Q: A tyrosine stands out at this site, with leucine and lysine side chains of the binder resting against it. What are the two proteins?

A: The target is the acid stress chaperone HdeB from Nitrobacteraceae, and its partner is a helical minibinder of 77 residues. All structures here are computed, and each mutation's effect is deduced from how a model rates the predicted interface, not from measurement.

Q: Here are the starting sequences.

Target: MRMSKLIAAMLAASLLAWSQAAAEDKMVVDMSKMTCGELTKLGFQDFAGVTMWLSGYYNASVRNTTIDLYQFAQAAKTVKDFCATSPRATVMSAAERALGIKMPRARS

Binder: SELEEENEEVDDRLLEVLKYLKDAIESGRLGNEEMTREFREVVREIREEFPESEHAKETIAFHAKLVRLALRQRRRS

A model of the two together, with the target as the first chain:
């Protein structure tokens, strides 16, 4: 019994260390994988940054250089509200479903 | 909850004043000083009603940035 518990503890510690090391190795964010749960945990400055980035990413895909700031504010709230009830959804999919738009995807 | 209802009311008031300013800009009804005054009045009311709300402070700051951008762009168009 003691060897089994020690082996399990060592395996659990190894998995935890591996996970922590992987997170610390990157200063890169893949926005296509950002979840609503992560979005709703952000402070408001970071929330504003993410929503503005999503707006720019989408509008570039349709070659639009104008932004209606009322519509942007309304869209940001709509995505925030959707995300509050769907923490496992990605923010890009939340924007697609809540706003009825298509987000460009990375090449497969 | 009561906090969620307060936050929703703050959000709704700020969105409503932005819609009002959008309509005012498109119709040419108000000058920039008048629009700034209208926005500031809504902000003052929110601060008086929800003086301890961190959500209100942050949401006001967000919407104020949008108003400032819109009015600045209008002058330069």
């Amino acid at each position: 019994m003691r060897m089994s518990k020690l082996i399990a503890a060592m395996l659990a510690a190894s998995l935890l260390a591996w996970s922590q090391a992987a997170a610390e190795d990157k200063m890169v964010v893949d926005m296509s994988k950002m979840t609503c749960g992560e979005l709703t945990k952000l402070g408001f400055q970071d929330f504003a940054g993410v929503t503005m980035w999503l707006s720019g990413y989408y509008n570039a895909s349709v070659r639009n250089t104008t932004i209606d700031l009322y519509q942007f504010a309304q869209a940001a709230k709509t995505v925030k509200d959707f995300c509050a009830t769907s923490p496992r959804a990605t923010v890009m999919s939340a924007a697609e479903r809540a706003l009825g738009i298509k987000m460009p995807r990375a090449r497969s | 909850s009561e906090l969620e209802e307060e936050n929703e009311e703050v959000d709704d008031r700020l969105l409503e004043v932005l819609k009002y300013l959008k309509d005012a800009i498109e119709s040419g009804r108000l000058g920039n000083e008048e629009m700034t005054r209208e926005f500031r009045e809504v902000v003052r009311e929110i601060r008086e009603e929800f003086p301890e709300s961190e959500h209100a402070k942050e949401t006001i700051a967000f919407h104020a940035k949008l108003v400032r951008l819109a009015l600045r762009q209008r002058r330069r168009s």

How do they meet?

A: The binder's first helix covers that tyrosine, Y70, and forms salt bridges to the target's D68 and K77. Its third helix lies against the target's F44, A48, L69, F72 and A73. Each mutant alters the binder and is compared with the parent sequence, the best so far.

Q: What comes of L to M at position 21 and D to E at position 23?

A: This mutant scores above the parent sequence and replaces it. Neither first-helix position holds a steady target contact, before or after. Binder E58 gains packing on target Q45, but D11 loses target K77 and L66 loses target F72, so the contacts leave the gain unexplained.

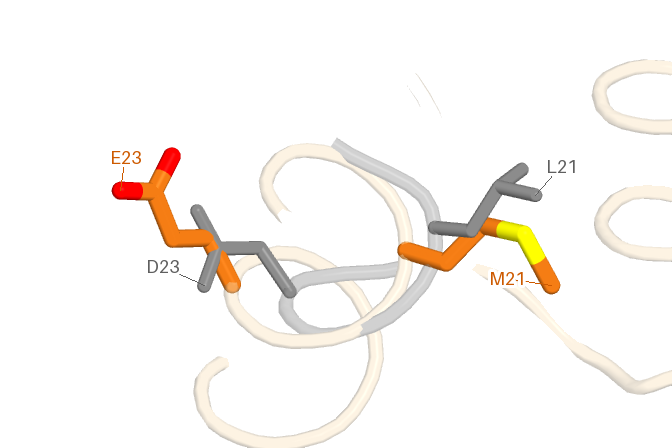
L to M at position 21 and D to E at position 23, with old side chains gray and new ones orange; target residues, blue in these close-ups, are too distant to appear. Only one of the repeated predictions is pictured each time, with dashes for its possible hydrogen bonds; only those that persist from model to model count as bonds in the text.

Q: And L to V at position 15 with K to L at position 19?

A: They are expected to reduce affinity sharply, and no reliable complex emerges. Binder L15 spans the target's Y70, A73, Q74 and K77, while K19 rests on Y70. Shorter side chains may not reach across this surface.

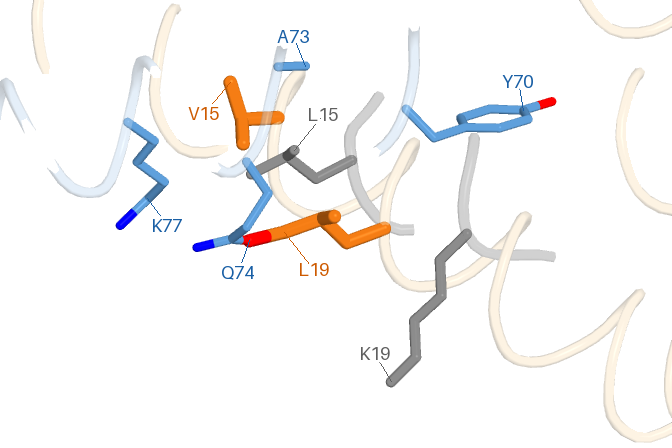
L to V at position 15 and K to L at position 19, near target Y70, A73, Q74 and K77.

Q: What about E to I at position 8 and K to R at position 22?

A: The pair scores far below the parent sequence, with the binder's placement uncertain. Binder E8 pairs with target K77, and K22 with target D68. Isoleucine cannot form a salt bridge, whereas arginine keeps the charge but changes shape; either could be responsible.

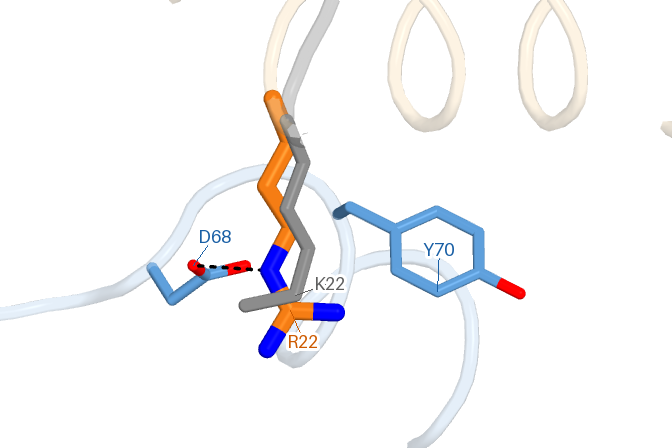
K to R at position 22, near target D68 and Y70.

Q: How about V to F at position 17, L to F at position 18, E to K at position 41 and T to E at position 59?

A: Predicted affinity drops steeply, and the docking becomes unreliable. Binder L18 lies on target Y70 and T59 on target F44, so extra bulk or charge may disturb those aromatic contacts. The other positions make no steady contact.

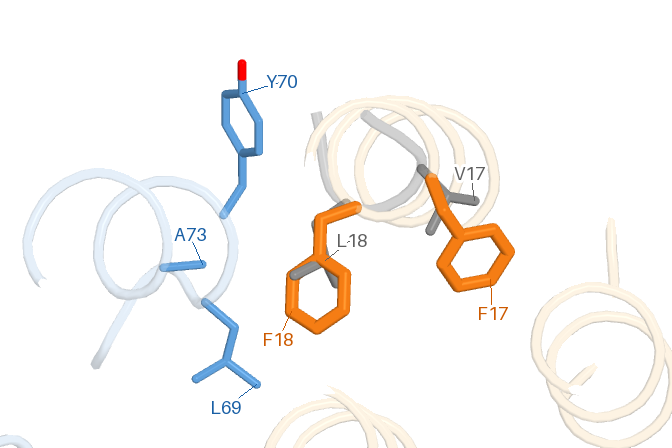
L to F at position 18 and V to F at position 17, near target L69, Y70 and A73.

Q: And E to A at position 4, E to K at position 26, E to D at position 52 and A to E at position 61?

A: Together they are expected to enhance affinity, and all are kept. None of the new residues steadily touches the target. Binder E26 sits near the target's acidic D68 beforehand, so relief of repulsion is plausible, though not tested alone.

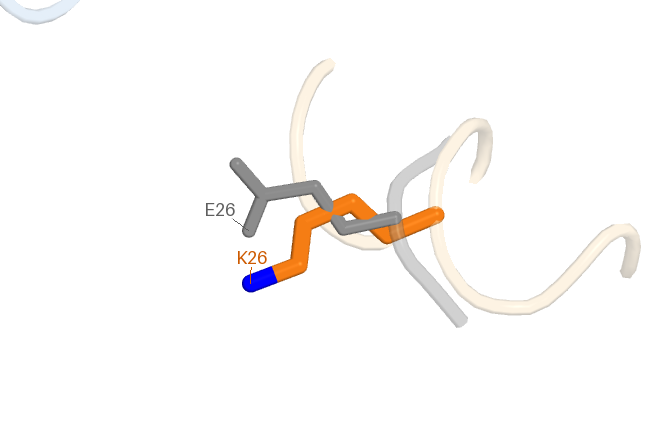
E to K at position 26, with no target residue close enough to draw.

Q: What does H to F at position 63 do?

A: It scores below the parent sequence and is dropped. This third-helix histidine grazes target A73, and phenylalanine packs against it. Binder L69 also gains contact with target L69, but binder E58 loses target Q45, which may offset the added packing.

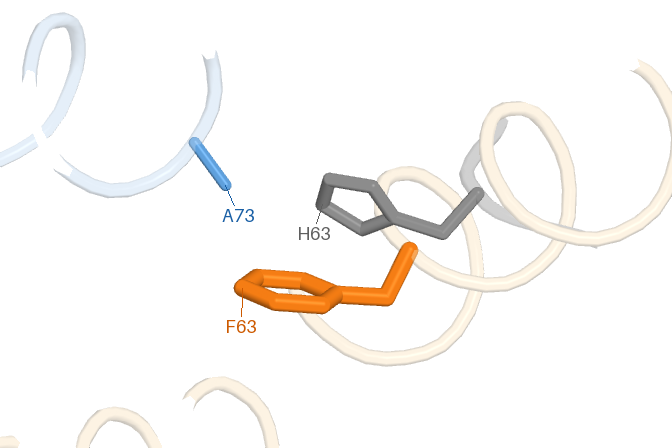
H to F at position 63, near target A73.

Q: What of D to G at position 12 and F to V at position 62?

A: The mutant scores far below the parent sequence and has no dependable binding arrangement. Binder F62 fills a hydrophobic patch of target F44, A48, M52 and F72, which valine probably leaves underfilled. D12 only brushes target K77, but glycine could weaken the first helix.

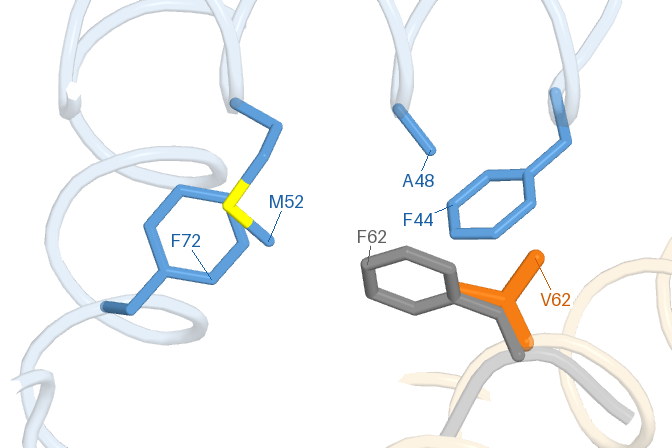
F to V at position 62, near target F44, A48, M52 and F72.

Q: And R to E at position 75?

A: It scores about level with the parent sequence, which stays. Neither charge on this binder loop engages the target steadily.

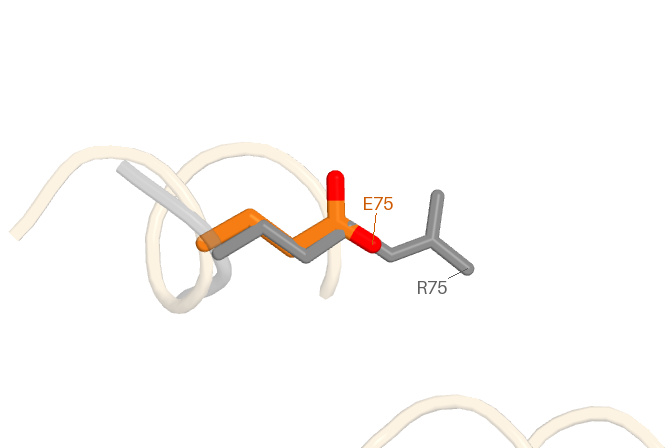
R to E at position 75, with no target residue in range.

Q: How does K to M at position 65 fare?

A: It is expected to enhance affinity and is carried forward. The lysine has no steady contact in this parent sequence, while methionine packs on target A48, suggesting that a flexible nonpolar chain suits the patch. Other contacts shift too: binder E61 reaches target F44, D11 trades target K80 for K77, L15 loses K77, and E58 loses target Q45.

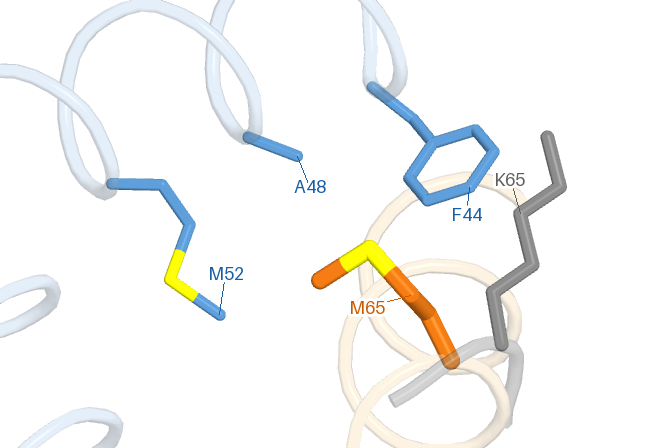
K to M at position 65, with the old binder laid onto the new pose, near target F44, A48 and M52.

Q: What about D to E at position 11 and M to L at position 65?

A: These score far below the parent sequence. Binder E11 keeps the salt bridge to target K77 and adds one to K80, while L65 packs on target M52 instead of A48. Losing A48 may matter, but the contacts do not clearly explain so large a drop.

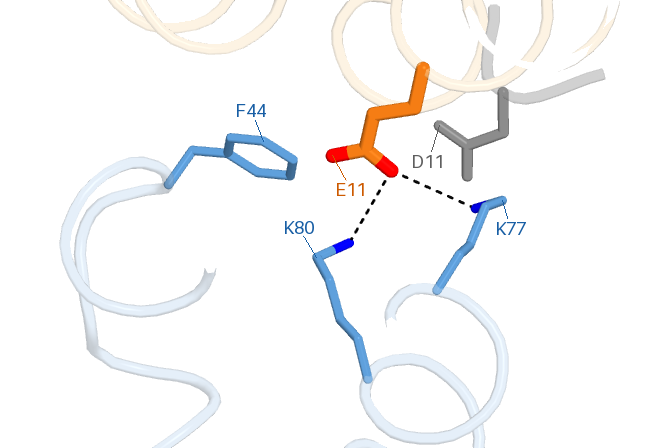
D to E at position 11, near target F44, K77 and K80.

Q: And H to Q at position 55 with A to H at position 70?

A: A large reduction in affinity is expected, with no trustworthy pose. Binder H55 has no steady contact, and A70 just skims target L69, where a ring might crowd the interface.

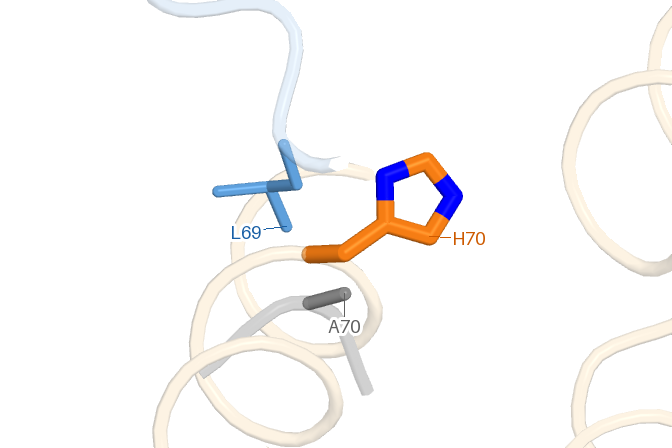
A to H at position 70, near target L69.

Q: What follows from L to A at position 15, K to L at position 22, E to K at position 58 and L to F at position 66?

A: This mutant scores far below the parent sequence, and its position on the target is unresolved. It trims binder L15, removes the charge pairing with target D68, reverses a charge near target F44, and enlarges the leucine against target L69, F72 and A73. No single cause can be separated.

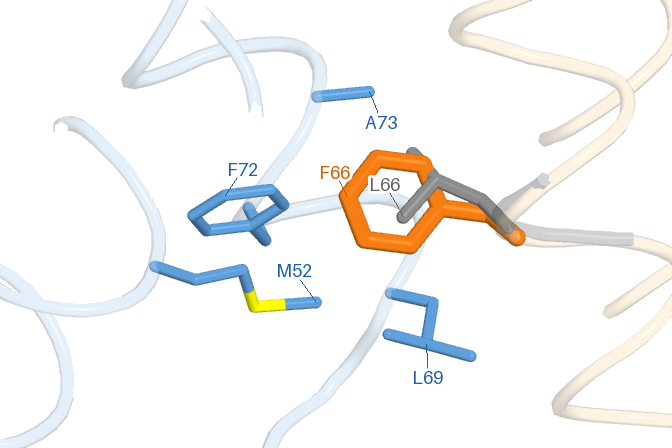
L to F at position 66, with the mutant laid onto the earlier pose, near target M52, L69, F72 and A73.

Q: What does H to F at position 63 do in the current parent sequence?

A: Here it scores above the parent sequence and is kept. Phenylalanine again packs on target A73, now with no contact lost elsewhere. Binder M65 is the only sequence difference from the earlier attempt, so the benefit appears to depend on that neighbor.

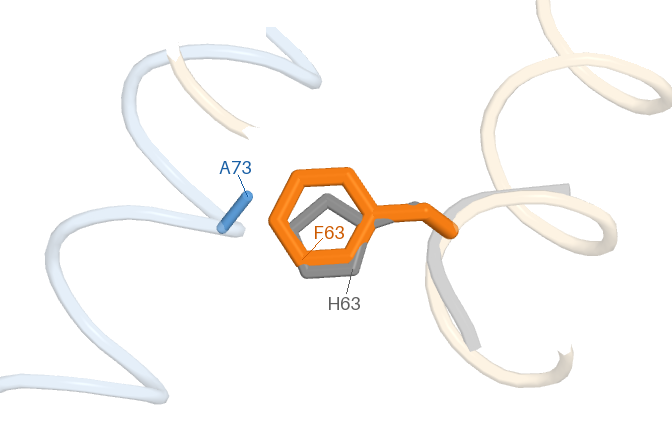
H to F at position 63, beside target A73.

Q: How about E to L at position 8, K to M at position 19 and A to Y at position 70?

A: They are expected to reduce affinity greatly, and no convincing complex forms. The binder gives up E8's salt bridge to target K77, alters a contact with target Y70 and adds bulk beside target L69. Any of these could contribute.

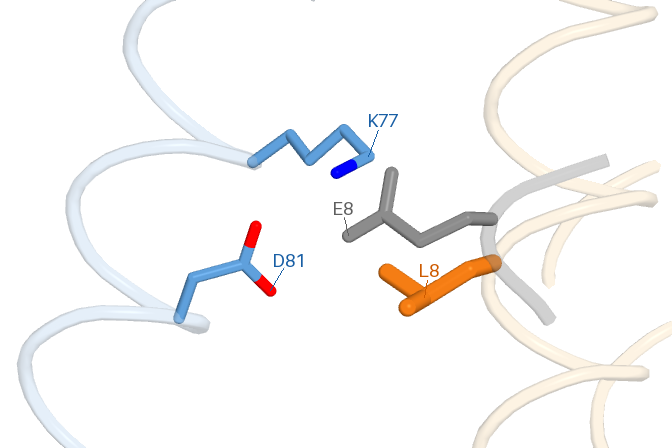
E to L at position 8, near target K77 and D81.

Q: And R to E at position 75 in this background?

A: Predicted affinity is essentially unchanged, and arginine stays. The loop position still has no steady partner on the target.

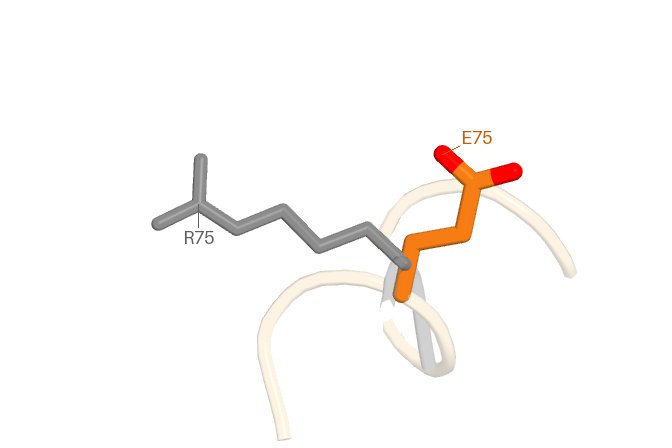
R to E at position 75, with no target residue near enough to show.

Q: What of V to F at position 17, M to L at position 35 and Q to W at position 73?

A: The mutant scores above the parent sequence and takes its place. These positions, one on each binder helix, make no steady target contact before or after. Better packing within the binder is only a guess.

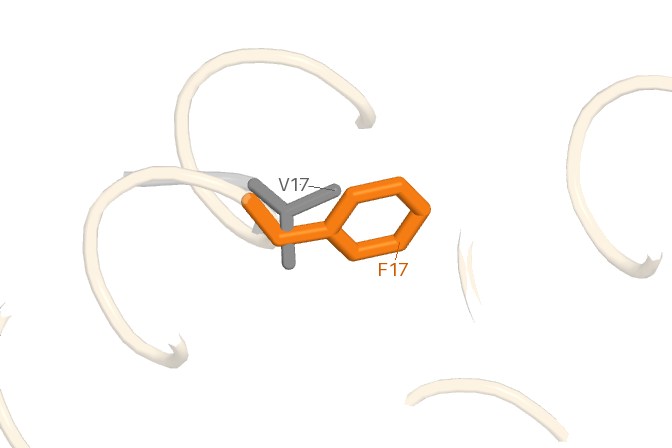
V to F at position 17, with no target residue close enough to draw.

Q: What about E to W at position 58 and L to K at position 69?

A: The pair is expected to enhance affinity, and both are retained. Binder E58 packs on target F44 and hydrogen-bonds to its backbone. Tryptophan bonds to the backbone of target L42 instead and spreads over G43, F44, F47 and K80. Binder K69 only grazes target L69, where leucine packs; M65 gains target Q45 and F62 loses target F72. The broad ring is the likelier contributor, though it is not isolated.

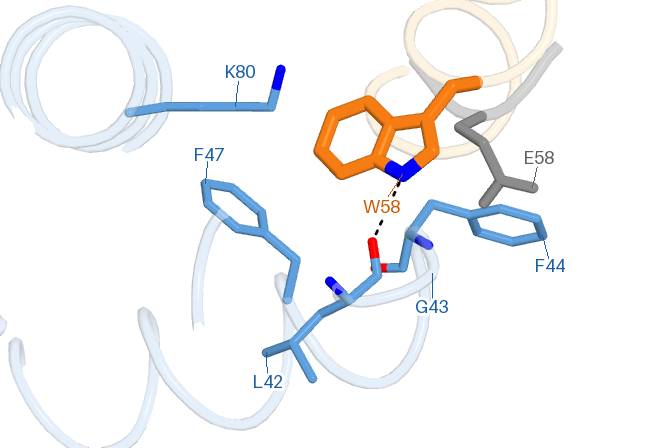
E to W at position 58, near target L42, G43, F44, F47 and K80.

Q: And L to M at position 18, F to L at position 62, K to I at position 69 and A to Y at position 70?

A: These score far below the parent sequence, leaving the pose in doubt. Binder F62 now covers target F47, A48 and A76, and leucine may not fill that space. The changes beside target Y70 and L69 could also matter.

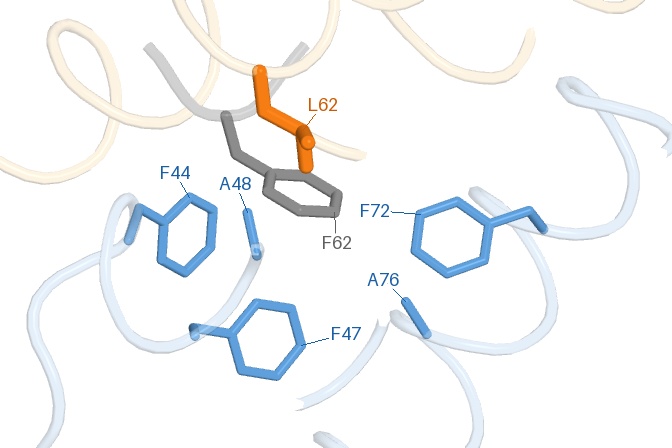
F to L at position 62, near target F44, F47, A48, F72 and A76.

Q: What happens with E to Q at position 8, L to M at position 18, E to P at position 61 and K to E at position 69?

A: They are expected to reduce affinity and are not kept. Binder Q8 makes a hydrogen bond to target K77 in place of the salt bridge, and M18 adds target L69 to its Y70 contact. P61 still touches target F44 but may distort the third helix, perhaps explaining why M65 loses target A48. Position 69 remains a glancing contact.

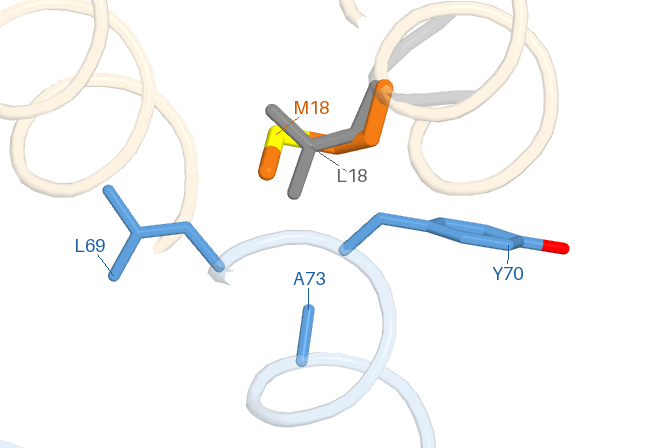
L to M at position 18, near target L69, Y70 and A73.

Q: Which design is best overall?

A: The one completed by W58 and K69, which scores far above the start and has a confidently predicted interface: SELAEENEEVDDRLLEFLKYMKEAIKSGRLGNEELTREFREVVREIREEFPDSEHAKWTIEFFAMLVRKALRWRRRS

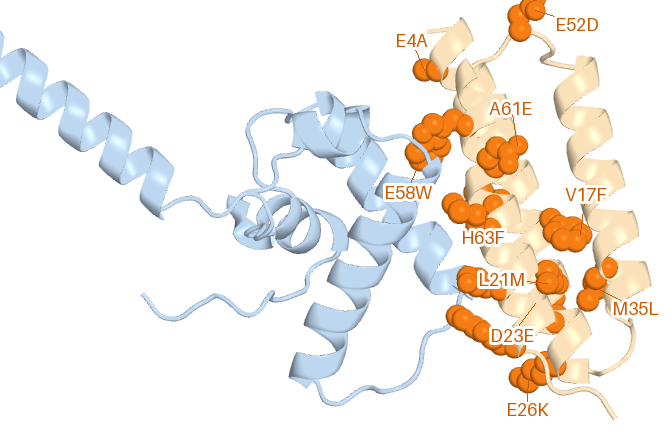
The final complex, with the target pale blue, the binder pale orange and side chains that differ from the start as orange spheres.

Q: What does this target want from a binder?

A: The predictions favor a hydrophobic face on the binder's third helix: W58 over target F44 and F47, F62 over F47, A48 and A76, flexible M65 on A48, and L66 on F72 and A73. F63 against target A73 helps once M65 is present. On the first helix, they favor keeping L15, L18 and K19 around target Y70, acidic E8 and D11 facing target K77, and K22 facing target D68.

They disfavor mutants that shrink binder position 15 or 62, neutralize position 8, or put a ring at position 70, although each of these changes comes with others. An added contact alone does not guarantee higher predicted affinity.